The target was a pentapeptide repeat-containing protein from the Terrabacteria group.

Target sequence: MTKKLKDKDLRATDFRGAYLIAADMRNTDLRAVNFIGADLRDTDFSGANLSTSMYLTQMQINSAKGDVKTLLPSHIQRPSHWIN

Starting antibody Fv, with each chain numbered sequentially: VH: EVQLQESGPSLVKPSQTLSLTCSVTGDSINLFRWSWIRKFPGNKLEYMGYILNRGSTLYHPSLKSRISITRDTSKNQYYLQLNSVTTEDTATYYCARGSSKYWGQGTSVTVSS VL: DIVLTQSPATLSVTPGDSVSLSCRASQSIGNYLHWYQQKSHESPRLLIKYASTLVSGIPSRFSGSGSGTDFTLSINSVETEDFGMYFCQQDLTLLLTFGGGTKLEIK

This is the structural model for those sequences.
């Protein structure tokens, strides 16, 4: 799994169980992506579109980085430590 | 840099199966969405379908009974198979990665007796 | 299916003219619209993504605008290398669709 995914179209990608710790996913299109069981600690989702990502949990997002531009599924609350 | 290249026959007879190969270099097909797109005479583009990083597919409904997209990760290639072709399948066929800037050069296929 | 209607079908101009190409969607697609250029014997080249974002390496004379159902590709001061086909493509749904194209040709 490459850590350099910034600006990429990852729509519908199957990331089940993926090791994405500290991955650069800034400004990616992550609509319809499956994140079940993925490790997202310190993954940078700044500017990313997760709005229809599947199986994303609050705990996964709380462990990640993001900003005010990150789009999240409706069941996920934006973490307060995402300040930019 | 990522490169995609189509290969296969330029002439196929009606009722036969069209088989094309997309060879990918510069990135692994174990990531991203890998597509087949065709351009008909008259400059109309049709999105035929894709194969995902772990092998699941989506196909255009009008092609669903005739199309198969498969892959061989050891060769870093993915394939188009279109069964029972007619002259209406005459087109330039492209492989592409998602909705991105990475397209193959295209391969012209004529379906004719 | 989301239908994209491009107009005009053909646009004849002299180099140096500024032009606008229209793409209209049959339903709202937000900003999920991309623009491609295709010259003879070449593969499509991505110019604009998400309605207005210029792709790296594309000349700044190209710009995109619009959202929802009405989108415009603008070329400020057309150069001889710009003649060819232009397509819009929606990316709201996984089954992608393309517009019918606008041919930009020399007058």
């Amino acid at each position: 799994m490459t850590k350099k995914l910034k600006d990429k179209d990852l729509r519908a990608t199957d990331f089940r169980g993926a090791y994405l710790i500290a991955a650069d996913m800034r400004n990616t299109d992550l609509r319809a992506v499956n994140f079940i069981g993925a490790d997202l600690r310190d993954t940078d989702f700044s500017g990313a579109n997760l709005s229809t990502s599947m199986y994303l949990t609050q705990m996964q997002i709380n462990s990640a980085k993001g900003d005010v531009k990150t789009l999240l599924p409706s069941h996920i609350q934006r973490p307060s430590h995402w300040i930019n | 840099e990522v490169q995609l290249q189509e290969s296969g026959p330029s002439l196929v007879k009606p009722s036969q199966t069209l088989s094309l190969t997309c060879s990918v270099t510069g990135d692994s097909i174990n990531l991203f969405r890998w597509s087949w797109i065709r351009k008909f005479p008259g400059n109309k583009l049709e999105y035929m379908g894709y194969i995902l990083n772990r092998g699941s597919t989506l196909y255009h409904p009008s092609l669903k009974s005739r199309i198969s997209i498969t892959r061989d990760t050891s060769k870093n290639q993915y394939y188009l198979q279109l069964n029972s072709v007619t002259t209406e399948d005459t087109a330039t066929y492209y492989c592409a990665r998602g909705s991105s800037k990475y397209w193959g050069q295209g391969t012209s296929v004529t379906v004719s007796s | 299916d989301i239908v994209l209607t491009q107009s005009p079908a053909t646009l004849s101009v002299t180099p140096g003219d500024s032009v606008s190409l229209s793409c209209r969607a049959s339903q709202s697609i937000g900003n999920y619209l991309h623009w491609y250029q295709q010259k003879s014997h070449e593969s499509p080249r991505l110019l604009i993504k998400y309605a207005s974002t210029l792709v790296s390496g594309i000349p700044s004379r190209f710009s995109g605008s619009g959202s929802g159902t009405d989108f415009t590709l603008s070329i400020n001061s057309v150069e001889t290398e710009d003649f060819g086909m232009y397509f819009c493509q929606q990316d709201l749904t996984l089954l992608l669709t393309f517009g019918g194209g606008t041919k930009l040709e020399i007058k």

All structures and outcomes here came from computation, and none was measured.

## Variant 1

Introducing heavy-chain N53D sharply decreased predicted affinity. The asparagine had packed against target D14 and hydrogen-bonded to its backbone, whereas the variant could not be reliably placed. Aspartate lacks the amide donor and may also have been repelled by D14.

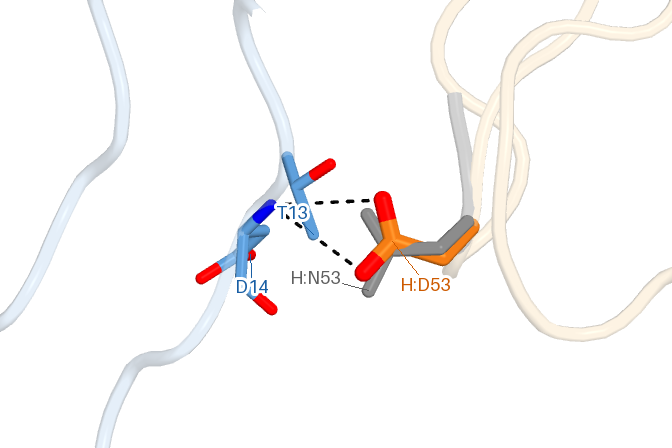
Heavy-chain N53D beside target T13 and D14, with the old side chain gray, the new one orange and target residues blue. Each close-up shows one of several predicted models, with close polar atoms joined by dashes; the description keeps to bonds found in a majority of the models.

## Variant 2

Once light-chain Y32W and T93M were made, the modelled interaction was severely undermined. Y32 had rested on target R31 and hydrogen-bonded to target N49, while T93 had grazed target R11. No dependable binding geometry emerged, and neither enlargement could be blamed separately.

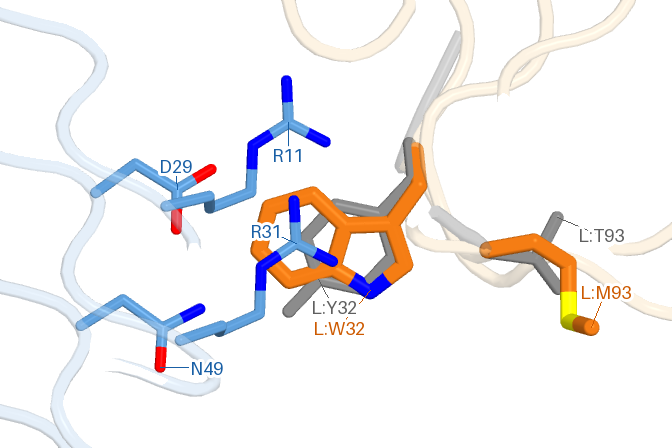
Light-chain Y32W and T93M with target R11, D29, R31 and N49.

## Variant 3

With heavy-chain L52F, predicted binding came out about equal to the incumbent's. Both side chains packed against target A12. New contacts elsewhere with target D9, T13 and D14 brought no net benefit.

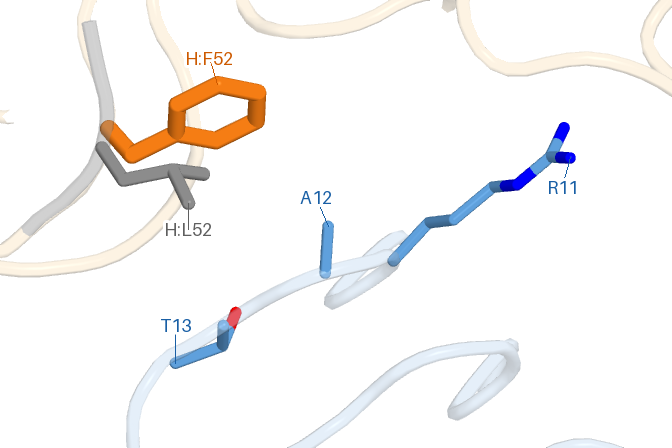
Heavy-chain L52F with target R11, A12 and T13.

## Variant 4

Computed binding strength for light-chain Y50W with L94I seemed level with the incumbent's. Tryptophan gave up the hydrogen bond to target D29, and isoleucine traded packing on target R11 for glancing contact with R11, A12 and A32. Neither original contact appeared essential.

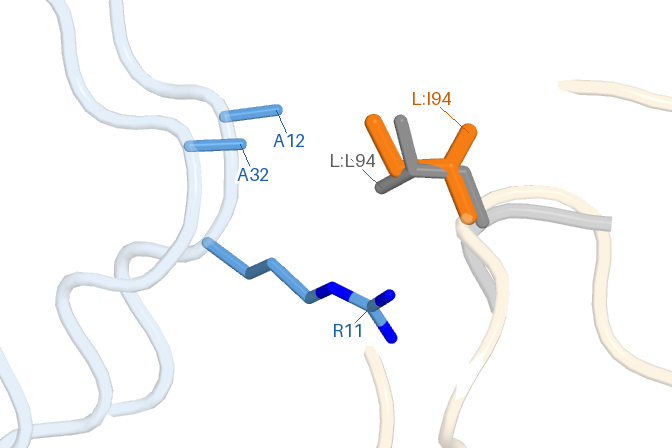
Light-chain L94I with target R11, A12 and A32.

## Variant 5

Introducing heavy-chain F32Y left predicted affinity essentially unchanged. Either ring lay against target K8 and L10, and the added hydroxyl found no steady partner.

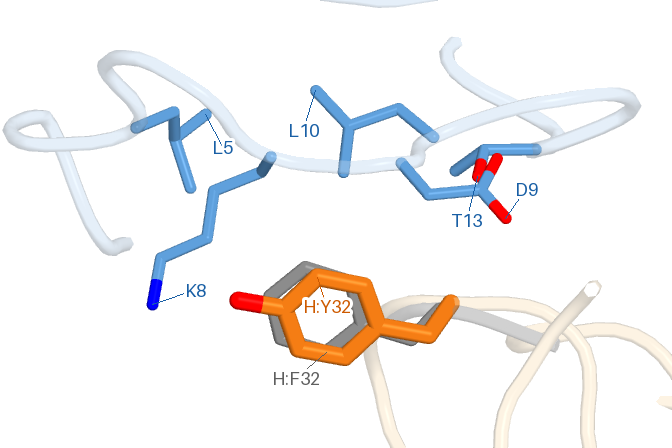
Heavy-chain F32Y with target L5, K8, D9, L10 and T13.

## Variant 6

Once light-chain L92Q and L94E were made, the modelled interaction was greatly weakened. The L92 backbone had hydrogen-bonded to target R11 and R31, and L94 had packed on R11. The variant had no trustworthy placement. Polar side chains may have removed useful nonpolar cover, though their effects were not separated.

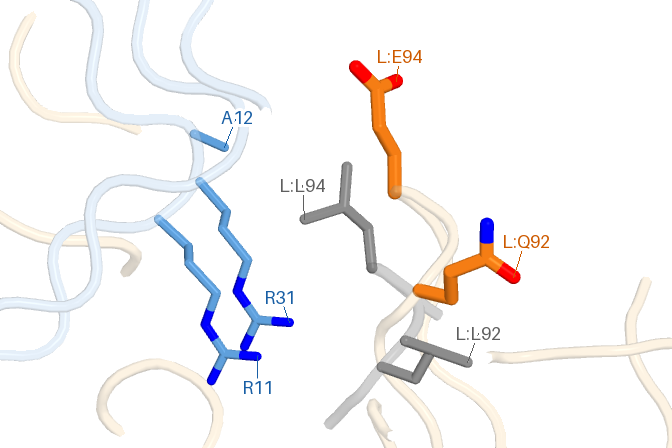
Light-chain L92Q and L94E with target R11, A12 and R31.

## Variant 7

With heavy-chain L52N, predicted binding came out stronger than the incumbent's. Leucine had only packed against target A12, but asparagine hydrogen-bonded to its backbone. Heavy-chain Y50 now packed on A12, and heavy-chain N53 on target T13. The amide probably satisfied a backbone group that leucine and phenylalanine could not. This variant became the incumbent.

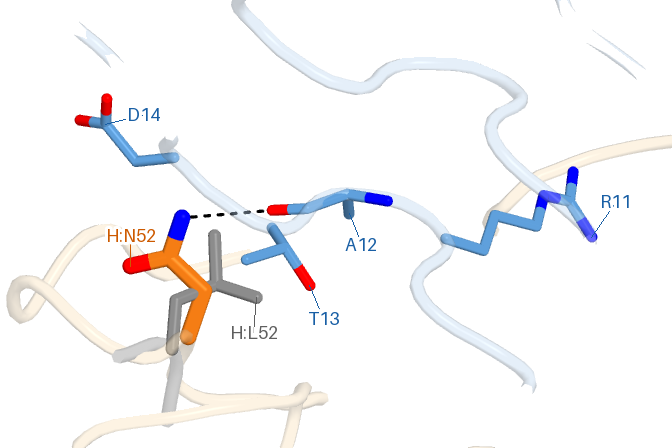
Heavy-chain L52N with target R11, A12, T13 and D14.

## Variant 8

Computed binding strength for light-chain Y32M with D91M seemed far lower than the incumbent's. M32 still packed on target R31 but lost the hydrogen bond to target N49. M91 kept a backbone hydrogen bond to target R11 but lost both that bond and the salt bridge to R31. Either loss of polar pairing could have been responsible.

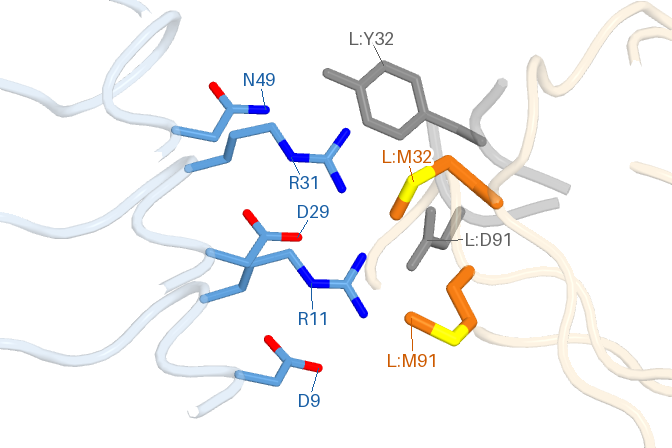
Light-chain D91M and Y32M with target D9, R11, D29, R31 and N49.

## Variant 9

Introducing light-chain T93S made little difference to predicted affinity. The threonine's backbone had hydrogen-bonded to target R11, which serine only brushed. That bond and the methyl group appeared dispensable.

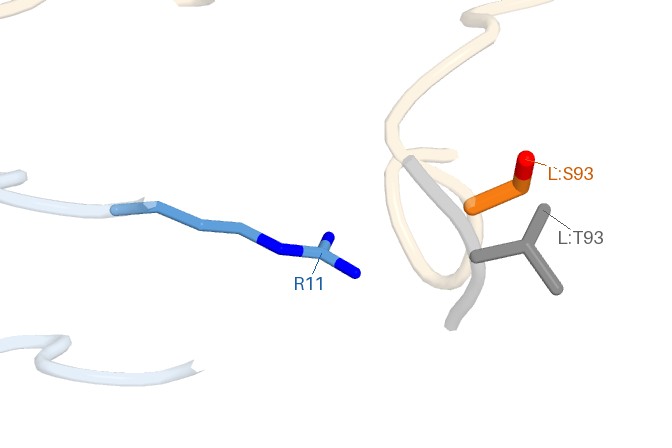
Light-chain T93S with target R11.

## Variant 10

Once heavy-chain N53Y was made, the modelled interaction was badly undermined, with no reliable bound arrangement. Asparagine had fitted against target T13 and D14 and bonded to the D14 backbone. Together with N53D, this suggested that the site needed a compact, neutral amide.

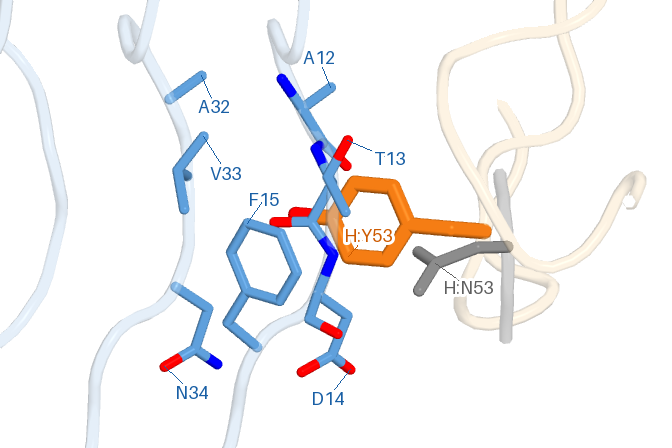
Heavy-chain N53Y laid onto the earlier design's pose, with target A12, T13, D14, F15, A32, V33 and N34.

## Variant 11

With heavy-chain F32L, predicted binding came out weaker than the incumbent's. Leucine kept the packing on target L10 but lost that on target K8. An aromatic ring, whether phenylalanine or tyrosine, seemed better able to span both.

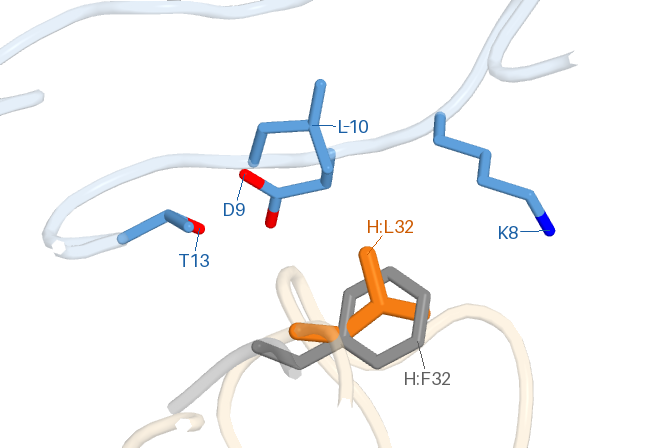
Heavy-chain F32L with target K8, D9, L10 and T13.

## Variant 12

Computed binding strength for light-chain L94I, now tried alone, seemed level with the incumbent's. Leucine's packing on target R11 and A32 loosened to light contact with those residues and A12. The exact shape of this aliphatic side chain apparently mattered little.

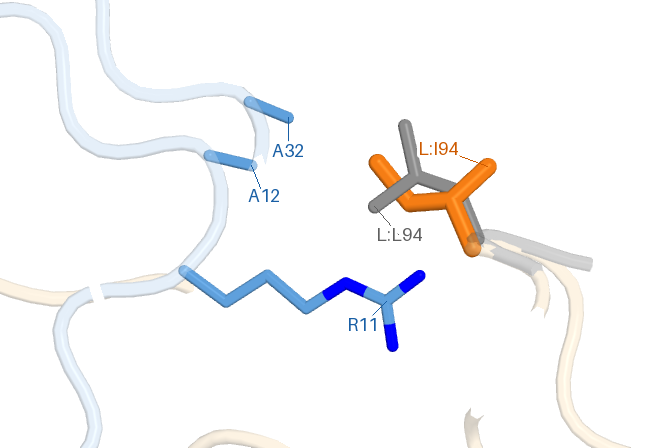
Light-chain L94I with target R11, A12 and A32.

## Variant 13

Introducing heavy-chain F32Y with light-chain T93D increased predicted affinity. The tyrosine kept the packing on target K8 and L10 and added a hydrogen bond from its backbone to target T13. D93 retained the backbone bond to target R11, whose positive charge may have favored a nearby acid. F32Y alone had been neutral in an earlier background, but T93D was never isolated, so credit stayed with the pair. Both were carried into the new incumbent.

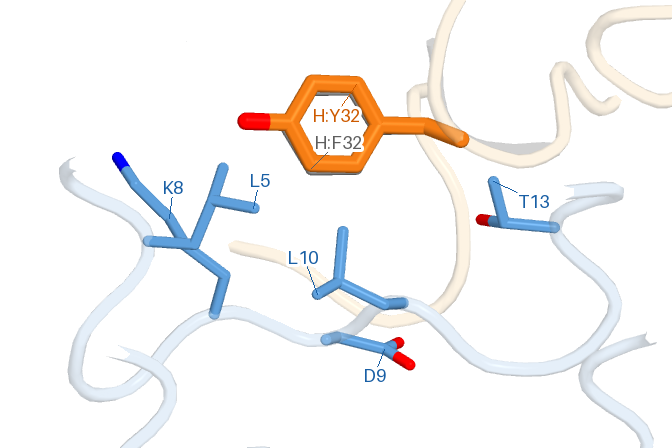
Heavy-chain F32Y with target L5, K8, D9, L10 and T13.

## Variant 14

Once heavy-chain R33Y and R54Q were made, the modelled interaction was weakened. Y33 packed on target R11 and A12 but lost the salt bridge to target D9 and the bond to the R11 backbone. Q54 stayed against target D14 but gave up packing and backbone bonding with target R16. These losses probably outweighed relief from the like charges of heavy-chain R54 and target R16.

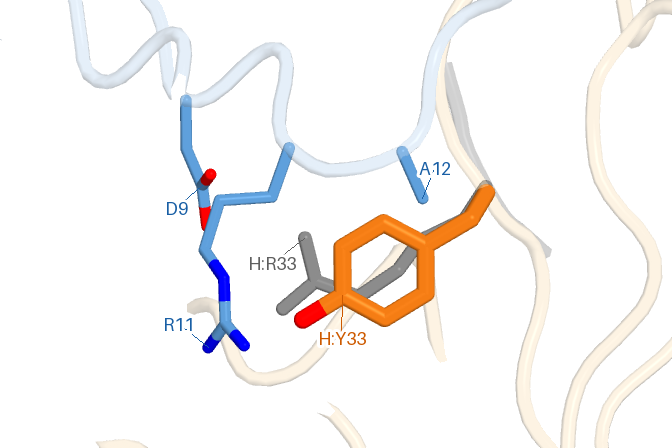
Heavy-chain R33Y with target D9, R11 and A12.

## Variant 15

With light-chain L92I, predicted binding came out about equal to the incumbent's. The backbone hydrogen bond to target R11 disappeared, leaving a faint contact with target R31. Keeping a similar nonpolar side chain may have been enough.

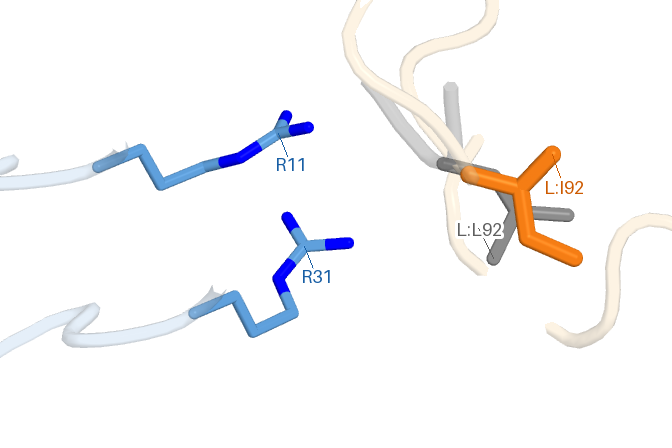
Light-chain L92I with target R11 and R31.

## Variant 16

Computed binding strength for heavy-chain N52D with light-chain K49E seemed far lower than the incumbent's, and the complex could not be modelled with confidence. N52 had bonded to the target A12 backbone, while framework K49 had no lasting target contact. An acid in place of the amide, near target D14, was a plausible cause, but the charge reversal could also have contributed.

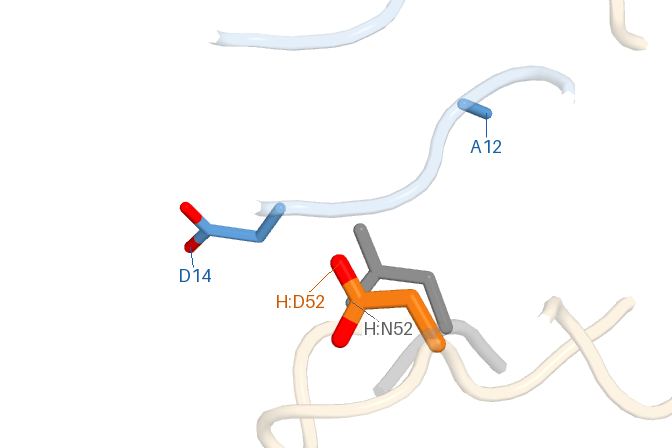
Heavy-chain N52D with target A12 and D14.

## Variant 17

Introducing light-chain Y32F with D91E greatly decreased predicted affinity. Phenylalanine kept the packing on target R31 but lacked the hydroxyl that had bonded to target N49. Glutamate kept the backbone bonds to target R11 and R31 but lost the salt bridges to them, so retaining the charge did not preserve the pairing. As in variant 8, the replacements could not be judged separately.

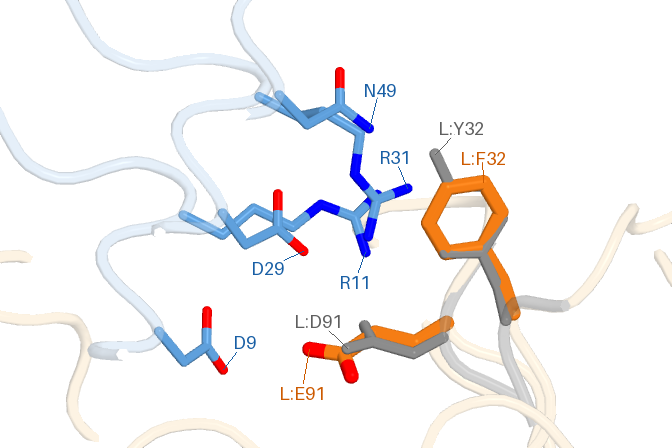
Light-chain D91E and Y32F with target D9, R11, D29, R31 and N49.

## Variant 18

Once light-chain L96D was made, the modelled interaction was strengthened. Leucine had made no steady target contact, and aspartate only skirted target R11. Light-chain D91 gained packing on R11 and light-chain L94 shifted from R11 to target A32, while the backbone bonds from heavy-chain S99 and light-chain L92 to the target were lost. The contacts did not clearly explain the gain, though extra negative charge near R11 may have helped. This variant became the incumbent.

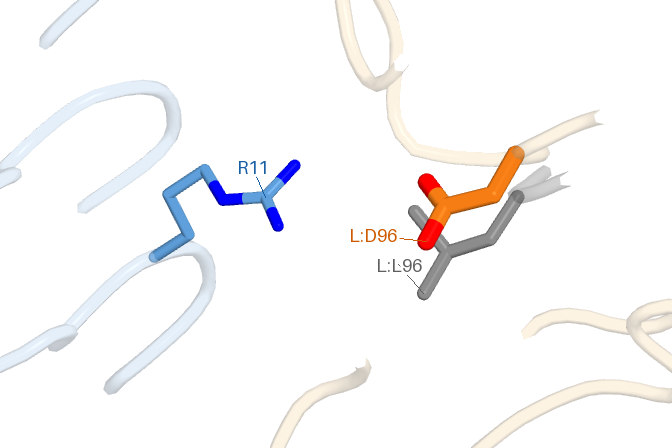
Light-chain L96D with target R11.

## Overall result

Variant 18 was the best design, carrying heavy-chain F32Y and L52N and light-chain T93D and L96D. Its interface was modelled with confidence, and its predicted binding was far stronger than the starting design's.

Final sequence: VH: EVQLQESGPSLVKPSQTLSLTCSVTGDSINLYRWSWIRKFPGNKLEYMGYINNRGSTLYHPSLKSRISITRDTSKNQYYLQLNSVTTEDTATYYCARGSSKYWGQGTSVTVSS VL: DIVLTQSPATLSVTPGDSVSLSCRASQSIGNYLHWYQQKSHESPRLLIKYASTLVSGIPSRFSGSGSGTDFTLSINSVETEDFGMYFCQQDLDLLDTFGGGTKLEIK

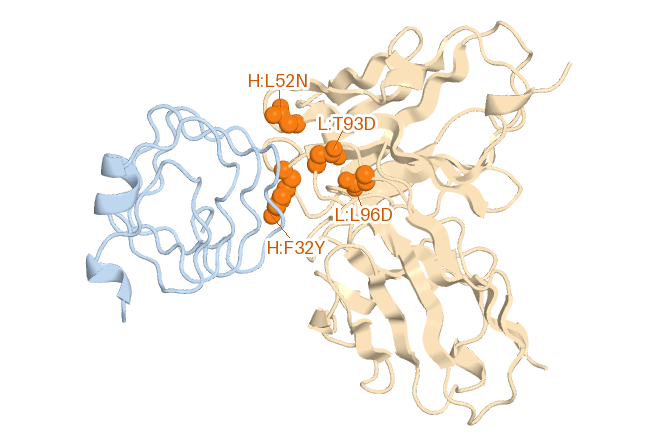
The final complex, with the target pale blue, the binder pale orange and side chains that differ from the start as orange spheres.

## What the predictions favored

Along the target loop from K8 to R16, the predictions favored an aromatic ring at heavy-chain 32 over target K8 and L10, with heavy-chain L31 against target L10 and F15. Asparagines at heavy-chain 52 and 53 suited the backbone of target A12 and D14. Arginines at heavy-chain 33 and 54, tested only together, paired with target D9 and the R11 and R16 backbone.

Around target R11 and R31, they favored aspartate at light-chain 91 and tyrosine at light-chain 32, which also reached target N49; these too were tested only alongside other replacements. Further aspartates at light-chain 96 and, alongside heavy-chain F32Y, at light-chain 93 accompanied gains. Leucine or isoleucine served at light-chain 92 and 94.

The predictions argued against an acid or a large ring at heavy-chain 53, leucine at heavy-chain 32, heavy-chain N52D combined with light-chain K49E, polar side chains at light-chain 92 and 94 together, and even conservative joint replacement of light-chain Y32 and D91.